Fitting a helical minibinder to a TFAR19-related protein

A surface that mixes nonpolar and charged side chains poses a double problem: a binder must cover the oily groups without stranding the charges away from water. Such a site lay on the DNA-binding TFAR19-related protein from Parvarchaeum, represented here by what may be a single domain. Every effect on binding described below, like every structure, was computed rather than measured.

Target sequence: MEYGTNDIESLEQKKQLQKMRQEVLTKFLTKEARERLGNIKYGHPELADEVENMLIQSALTGRLKTIIDDKKLKELLQAISQPKKEQKIKFEDK

Starting binder, 83 residues: SEYSRIPLSILKRMIAVMLKNEPLEATLEFVRRIARDVRENIREIRAQGELSKEDREYLEGLITRLEYLERQEKELEKKIRAQ

Folding the sequences together gives this model.
Amino acid sequence: MEYGTNDIESLEQKKQLQKMRQEVLTKFLTKEARERLGNIKYGHPELADEVENMLIQSALTGRLKTIIDDKKLKELLQAISQPKKEQKIKFEDK
Amino acid sequence: SEYSRIPLSILKRMIAVMLKNEPLEATLEFVRRIARDVRENIREIRAQGELSKEDREYLEGLITRLEYLERQEKELEKKIRAQ
Repeated sequence: MEYGTNDIESLEQKKQLQKMRQEVLTKFLTKEARERLGNIKYGHPELADEVENMLIQSALTGRLKTIIDDKKLKELLQAISQPKKEQKIKFEDK
Repeated sequence: SEYSRIPLSILKRMIAVMLKNEPLEATLEFVRRIARDVRENIREIRAQGELSKEDREYLEGLITRLEYLERQEKELEKKIRAQ
């Protein structure tokens, strides 16, 4: 049976990592932005995952300086959805 | 600032999970990758010249994060040599 002790440990690790991902997203997105991202994940899961991964990486390496509100999230989603390669996601500066 | 302290707290917890569940070499590789990007971010900020008070506080937080990562790197290298 492939669903043995190794599979259980792998699932627990995945859960722990997912919990930490959610902690980052909760800290760096407003409630409204998190709700929008959740709705997008239902219909466009690859887009939502891409934004989540980018935000988490930016937070861990210190490139994320501000909380992302719903307006900024919409802008990020539009930038990523464009087929052009040079669209840069910008974080809010002073 | 909060944005410097919160990611460090989460980073410490991620490393603790990895130490429990991953080979030491994989954890060291993760620590090295994050430290490299933090060093680059610090380099970019220092290259800006004039820094506002907010940018100086942000830079100080990045330096604290890098010091933690470098300490973890050395401890991991020591543990791997002792295997």

Binder helix 1 initially lay against target Met20, Val24 and Phe28, while helices 2 and 3 met the stretch from target Ala59 to Lys65, where a helix ended in a loop. Each design was made from the best one so far, the parent, and compared with it. Residues belong to the binder unless assigned to the target.

Design 1. With p.Tyr3Phe/p.Ser4Ile in helix 1, predicted binding was much stronger. Tyr3 had rested against target Phe28 and Ile67; Phe3 kept both and added target Leu64, Lys65 and Thr66. Losing the hydroxyl may have eased burial of the ring, although Ile4, without a steady contact, could have contributed indirectly. This design became the parent.

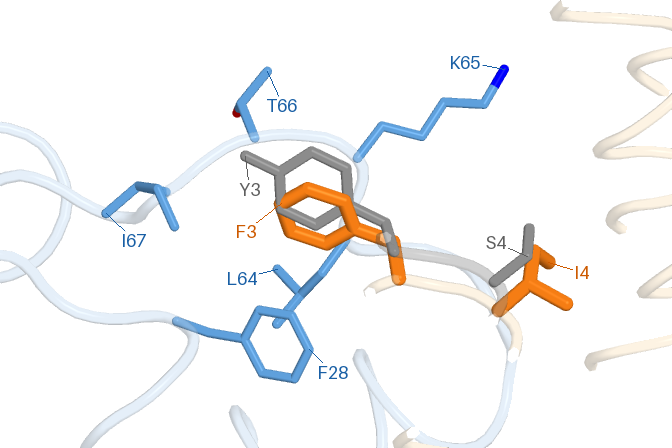
The p.Tyr3Phe/p.Ser4Ile substitutions near target Phe28 and Ile67, with old side chains gray, new ones orange and target residues blue. In every panel, a dashed line is a polar contact in that particular model; the text counts only contacts that most of the models share.

Design 2. The calculation disfavored p.Phe3Leu/p.Asp37Glu/p.Arg65Asp. Of the ring's former partners, Leu3 reached only target Lys65. In helix 2, Glu37 traded hydrogen bonds for a salt bridge to target Arg63, and in helix 3, Asp65 lost arginine's hydrogen bonds to the backbone of target Ala59 and Leu60. Any of these losses could have mattered.

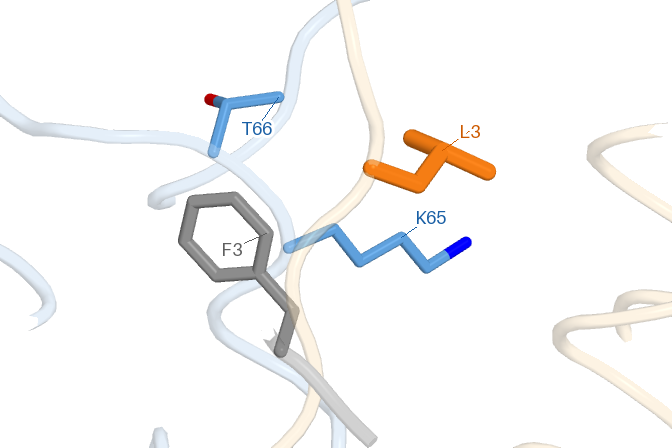
Target Lys65 and Thr66 beside p.Phe3Leu, with the parent overlaid on the new pose.

Design 3. For p.Ser9Ile/p.Ile10Leu/p.Ile34Leu, predicted binding was stronger. Position 10 in helix 1 switched from target Val24 to target Lys27 and Phe28, while Leu34 in helix 2 added target Gln57. Leucine branches farther from the backbone than isoleucine, which perhaps improved the fit. Ile9 had no steady partner. All three substitutions were carried forward.

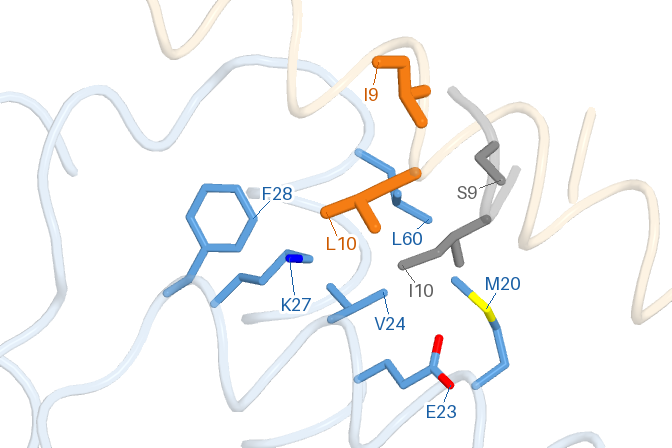
The p.Ser9Ile/p.Ile10Leu substitutions with target Val24, Lys27 and Phe28.

Design 4. The combination p.Asp37Ser/p.Val38Tyr/p.Glu54Lys was strongly disfavored by the calculation. Ser37 lacked aspartate's hydrogen bond to target Thr61 and salt bridge to target Arg63. Neighboring Tyr38 bonded to the backbone of target Leu60, but the binder shifted, possibly to accommodate its bulk, and Phe3 and Leu10 left target Phe28. Position 54 remained outside the interface.

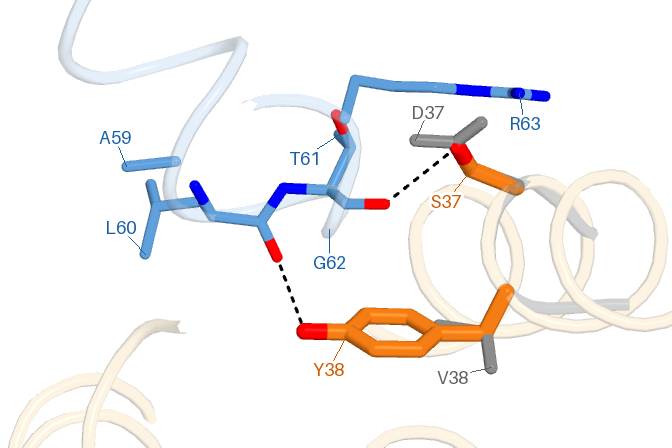
Target Leu60, Thr61 and Arg63 beside p.Asp37Ser/p.Val38Tyr, with the parent overlaid on the new pose.

Design 5. After p.Glu40Lys/p.Tyr58Asn, predicted binding was essentially unchanged, and the parent was kept. Position 40 in helix 2 only grazed target Arg63 with either charge. In helix 3, Asn58 gave up tyrosine's packing and hydrogen bond at target Gly62, suggesting that the ring was dispensable.

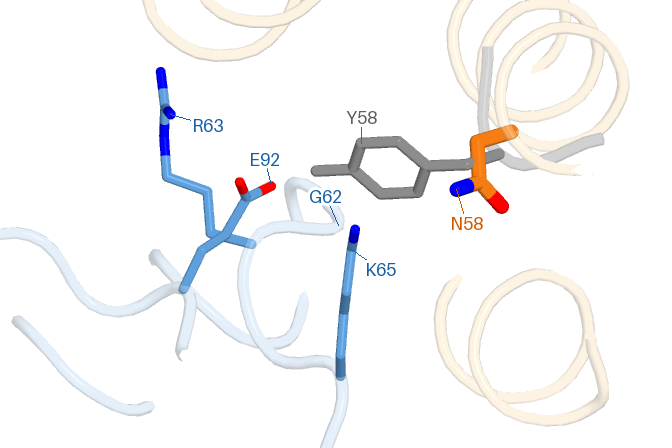
The p.Tyr58Asn substitution near target Gly62 and Lys65.

Design 6. With p.Lys20Leu/p.Arg33Thr/p.Glu54Asp, predicted binding was much weaker. The short Thr33 in helix 2 lost arginine's contact with target Gln57, the binder moved, and Leu10 parted from target Lys27 and Phe28. Positions 20 and 54 had little or no contact to lose, so the cause of the movement was unclear.

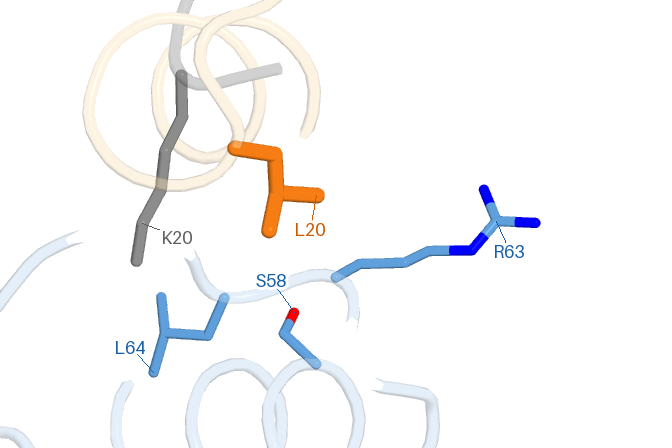
The p.Lys20Leu substitution and target Ser58, Arg63 and Leu64, with the parent overlaid on the new pose.

Design 7. The pair p.Phe3Ile/p.Arg33Tyr weakened predicted binding. Tyr33 still met target Gln57, but Ile3 merely brushed target Lys65, and Ile4 took over contacts with target Phe28 and Thr66. As in design 2, an aliphatic side chain seemed a poor replacement for the flat ring.

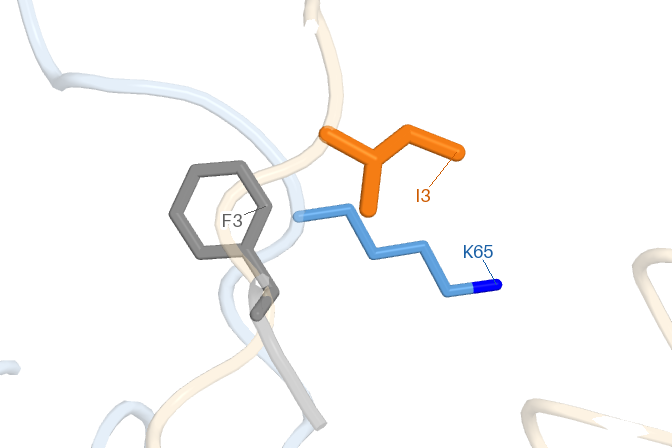
Target Lys65 beside p.Phe3Ile, with the parent overlaid on the new pose.

Design 8. The substitutions p.Asp37Tyr/p.Glu44Arg/p.Tyr58Trp were heavily disfavored by the calculation. Both salt bridges from helix 2 to target Arg63 disappeared, and Arg44 placed a like charge beside it. Trp58 preserved the hydrogen bond to target Gly62, making electrostatics the likelier explanation.

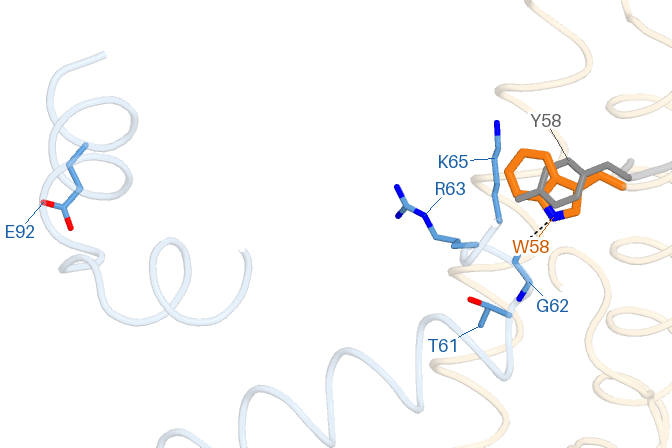
The p.Tyr58Trp substitution near target Gly62 and Arg63.

Design 9. With p.Leu10Ile/p.Thr27Val, predicted binding became far weaker. Ile10 returned to target Val24, abandoning target Lys27 and Phe28. This supported the reading of design 3, although Val27, in helix 2 and without a steady target contact, might have affected the binder's own fold.

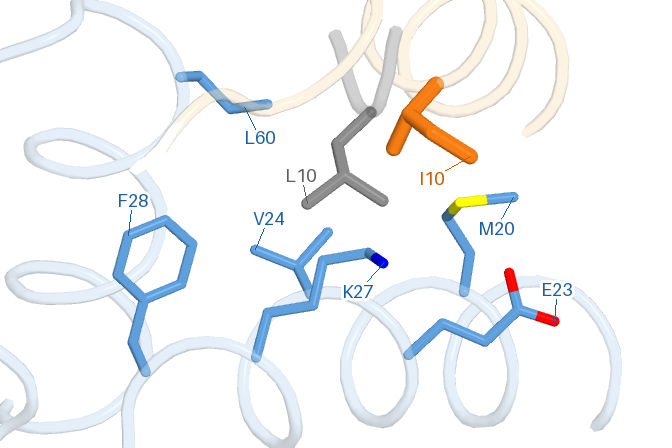
The p.Leu10Ile substitution among target Val24, Lys27 and Phe28.

Design 10. The set p.Pro7Ala/p.Arg13Lys/p.Tyr58Asp was favored by the calculation. Asp58 replaced tyrosine's contacts with a salt bridge to target Lys65, plausibly a better match for this basic loop. In helix 1, Lys13 preserved the salt bridge to target Glu23, and Ala7 remained marginal to the interface, though removing proline may have steadied the helix. All three entered the parent.

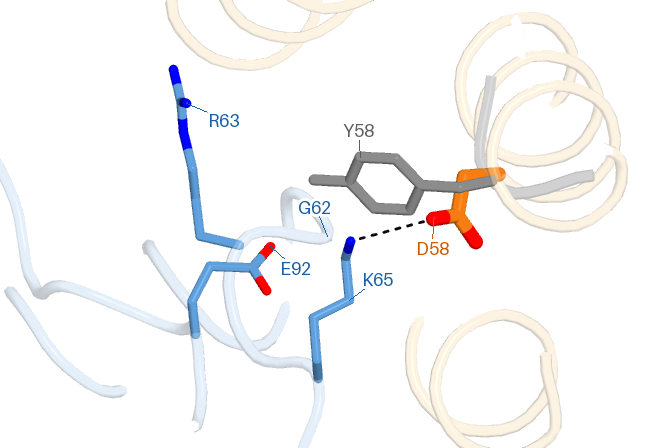
The p.Tyr58Asp substitution near target Gly62, Arg63 and Lys65.

Design 11. For p.Val17Ala/p.Glu40Asp/p.Asp58Phe, predicted binding was much weaker. Val17 in helix 1 had covered target Gln16, Leu17 and Met20, whereas alanine reached only the methionine. Phe58 lay against target Lys65 but could not pair with its charge. Position 40 stayed peripheral, so lost packing and the lost salt bridge probably shared the cost.

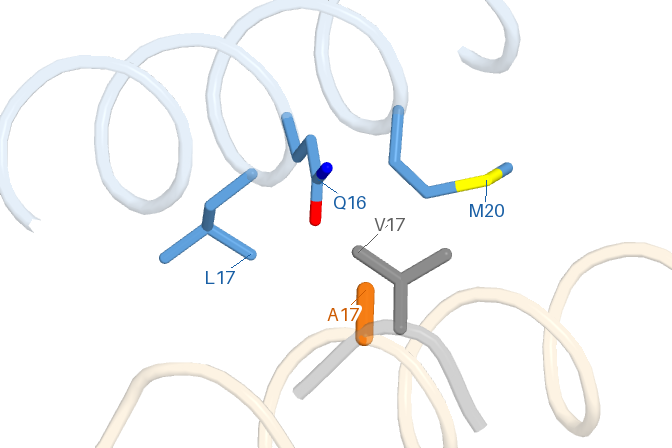
The p.Val17Ala substitution facing target Gln16, Leu17 and Met20.

Design 12. Introducing p.Ile6Glu/p.Glu22Leu/p.Glu60Arg left predicted binding about the same. Position 6 in helix 1 exchanged packing against target Phe28 for a salt bridge to target Lys27, perhaps an even trade. Loop residue 22 touched target Leu17 either way, and position 60 had no steady partner. The parent stood.

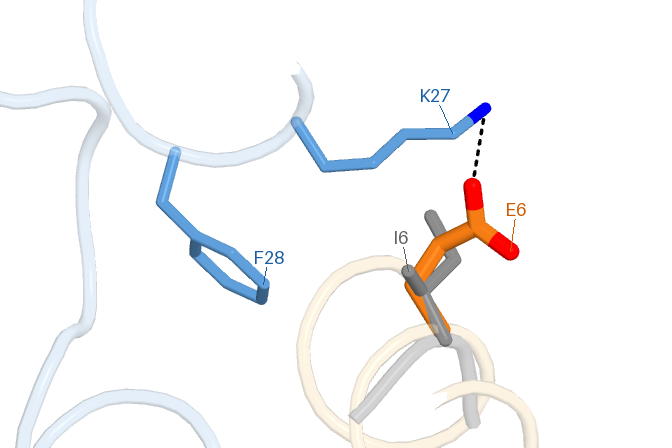
The p.Ile6Glu substitution beside target Lys27 and Phe28.

Design 13. The combination p.Leu10Tyr/p.Glu40Lys/p.Leu62Ser was strongly disfavored by the calculation. Tyr10 left target Lys27 and Phe28 for a patch including target Met20, Ile56 and Leu60, while positions 40 and 62 lost only glancing contacts. The ring's extensive packing may not have repaid the loss of leucine's fit or the cost of burying a hydroxyl.

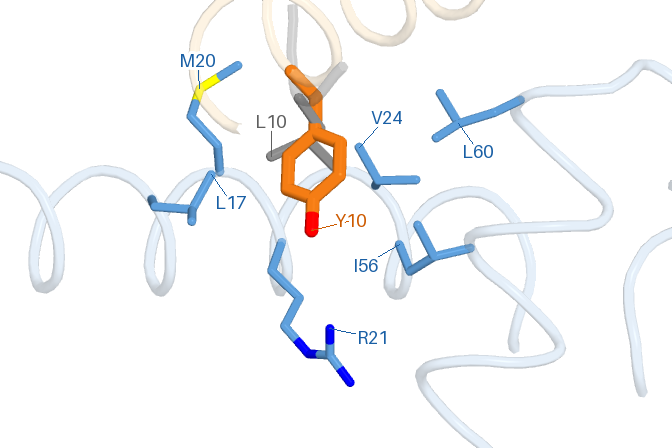
Target Met20, Ile56 and Leu60 around p.Leu10Tyr, with the parent overlaid on the new pose.

Design 14. The pair p.Leu11Met/p.Glu22Leu made no clear difference to predicted binding and was not retained. Met11 in helix 1 met target Leu60 as leucine had, although Met14 and Leu34 lost touch with it. Leu22 again kept the contact with target Leu17. Both positions appeared to allow some variation.

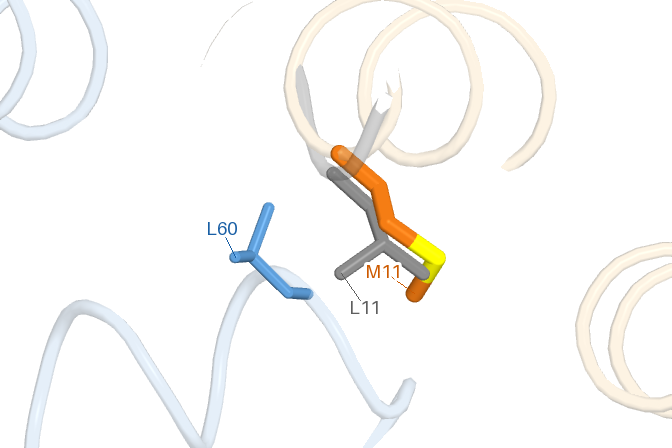
The p.Leu11Met substitution beside target Leu60.

Design 15. With p.Phe30Leu/p.Arg33Glu in helix 2, predicted binding was weaker. Leu30 lost a faint contact with target Leu60, and Glu33 still lay against target Gln57. These small differences did not explain the result.

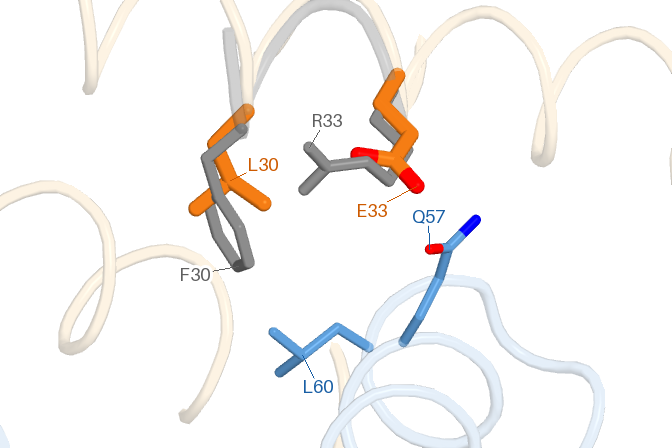
The p.Phe30Leu/p.Arg33Glu substitutions with target Gln57 and Leu60.

Design 16. The substitutions p.Met14Tyr/p.Leu34Lys/p.Asp37Ser made predicted binding far weaker. In the parent, Met14 and Leu34 had both touched target Leu60, and Asp37 had paired with target Arg63. The new complex could not be modelled reliably, so added bulk, a buried charge and a missing carboxylate remained only possible causes.

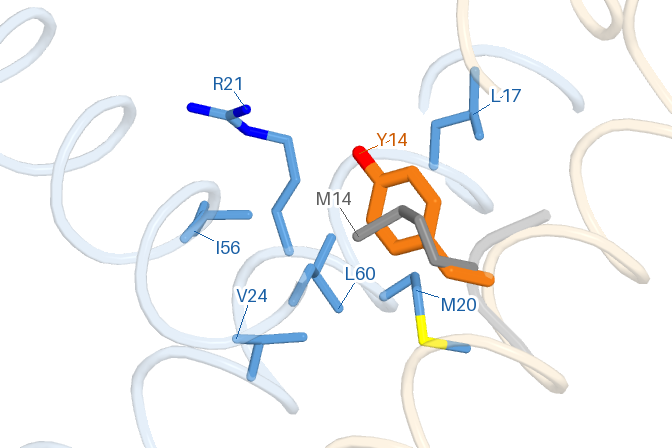
The p.Met14Tyr substitution with target Met20, Arg21 and Leu60.

The best binder overall was design 10, with much stronger predicted binding than the start and a confidently modelled interface. It combined the substitutions of designs 1, 3 and 10.

Final sequence: SEFIRIALILLKKMIAVMLKNEPLEATLEFVRRLARDVRENIREIRAQGELSKEDREDLEGLITRLEYLERQEKELEKKIRAQ

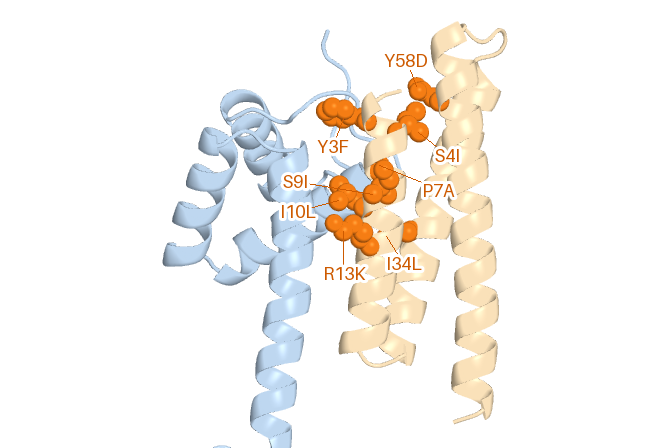
The final complex, with the target pale blue, the binder pale orange and side chains that differ from the start as orange spheres.

Taken together, the predictions favored a closely fitted nonpolar face: Phe3 and Leu10 at target Phe28, Met14 and Val17 over target Met20, and Leu34 with leucine or methionine at position 11 against target Leu60. Around it they favored complementary polar groups, with Asp37 and Glu44 at target Arg63, Asp58 at target Lys65, a basic residue 13 at target Glu23, Arg33 at target Gln57, and Arg65 bonded to the backbone of target Leu60. Positions 6 and 22 appeared permissive.

The disfavored designs included those with an aliphatic residue at position 3, isoleucine or tyrosine at 10, alanine at 17, tyrosine at 14 or 38, lysine at 34, or loss of the acids paired with target Arg63. Because substitutions were always made together, each of these preferences remained an inference.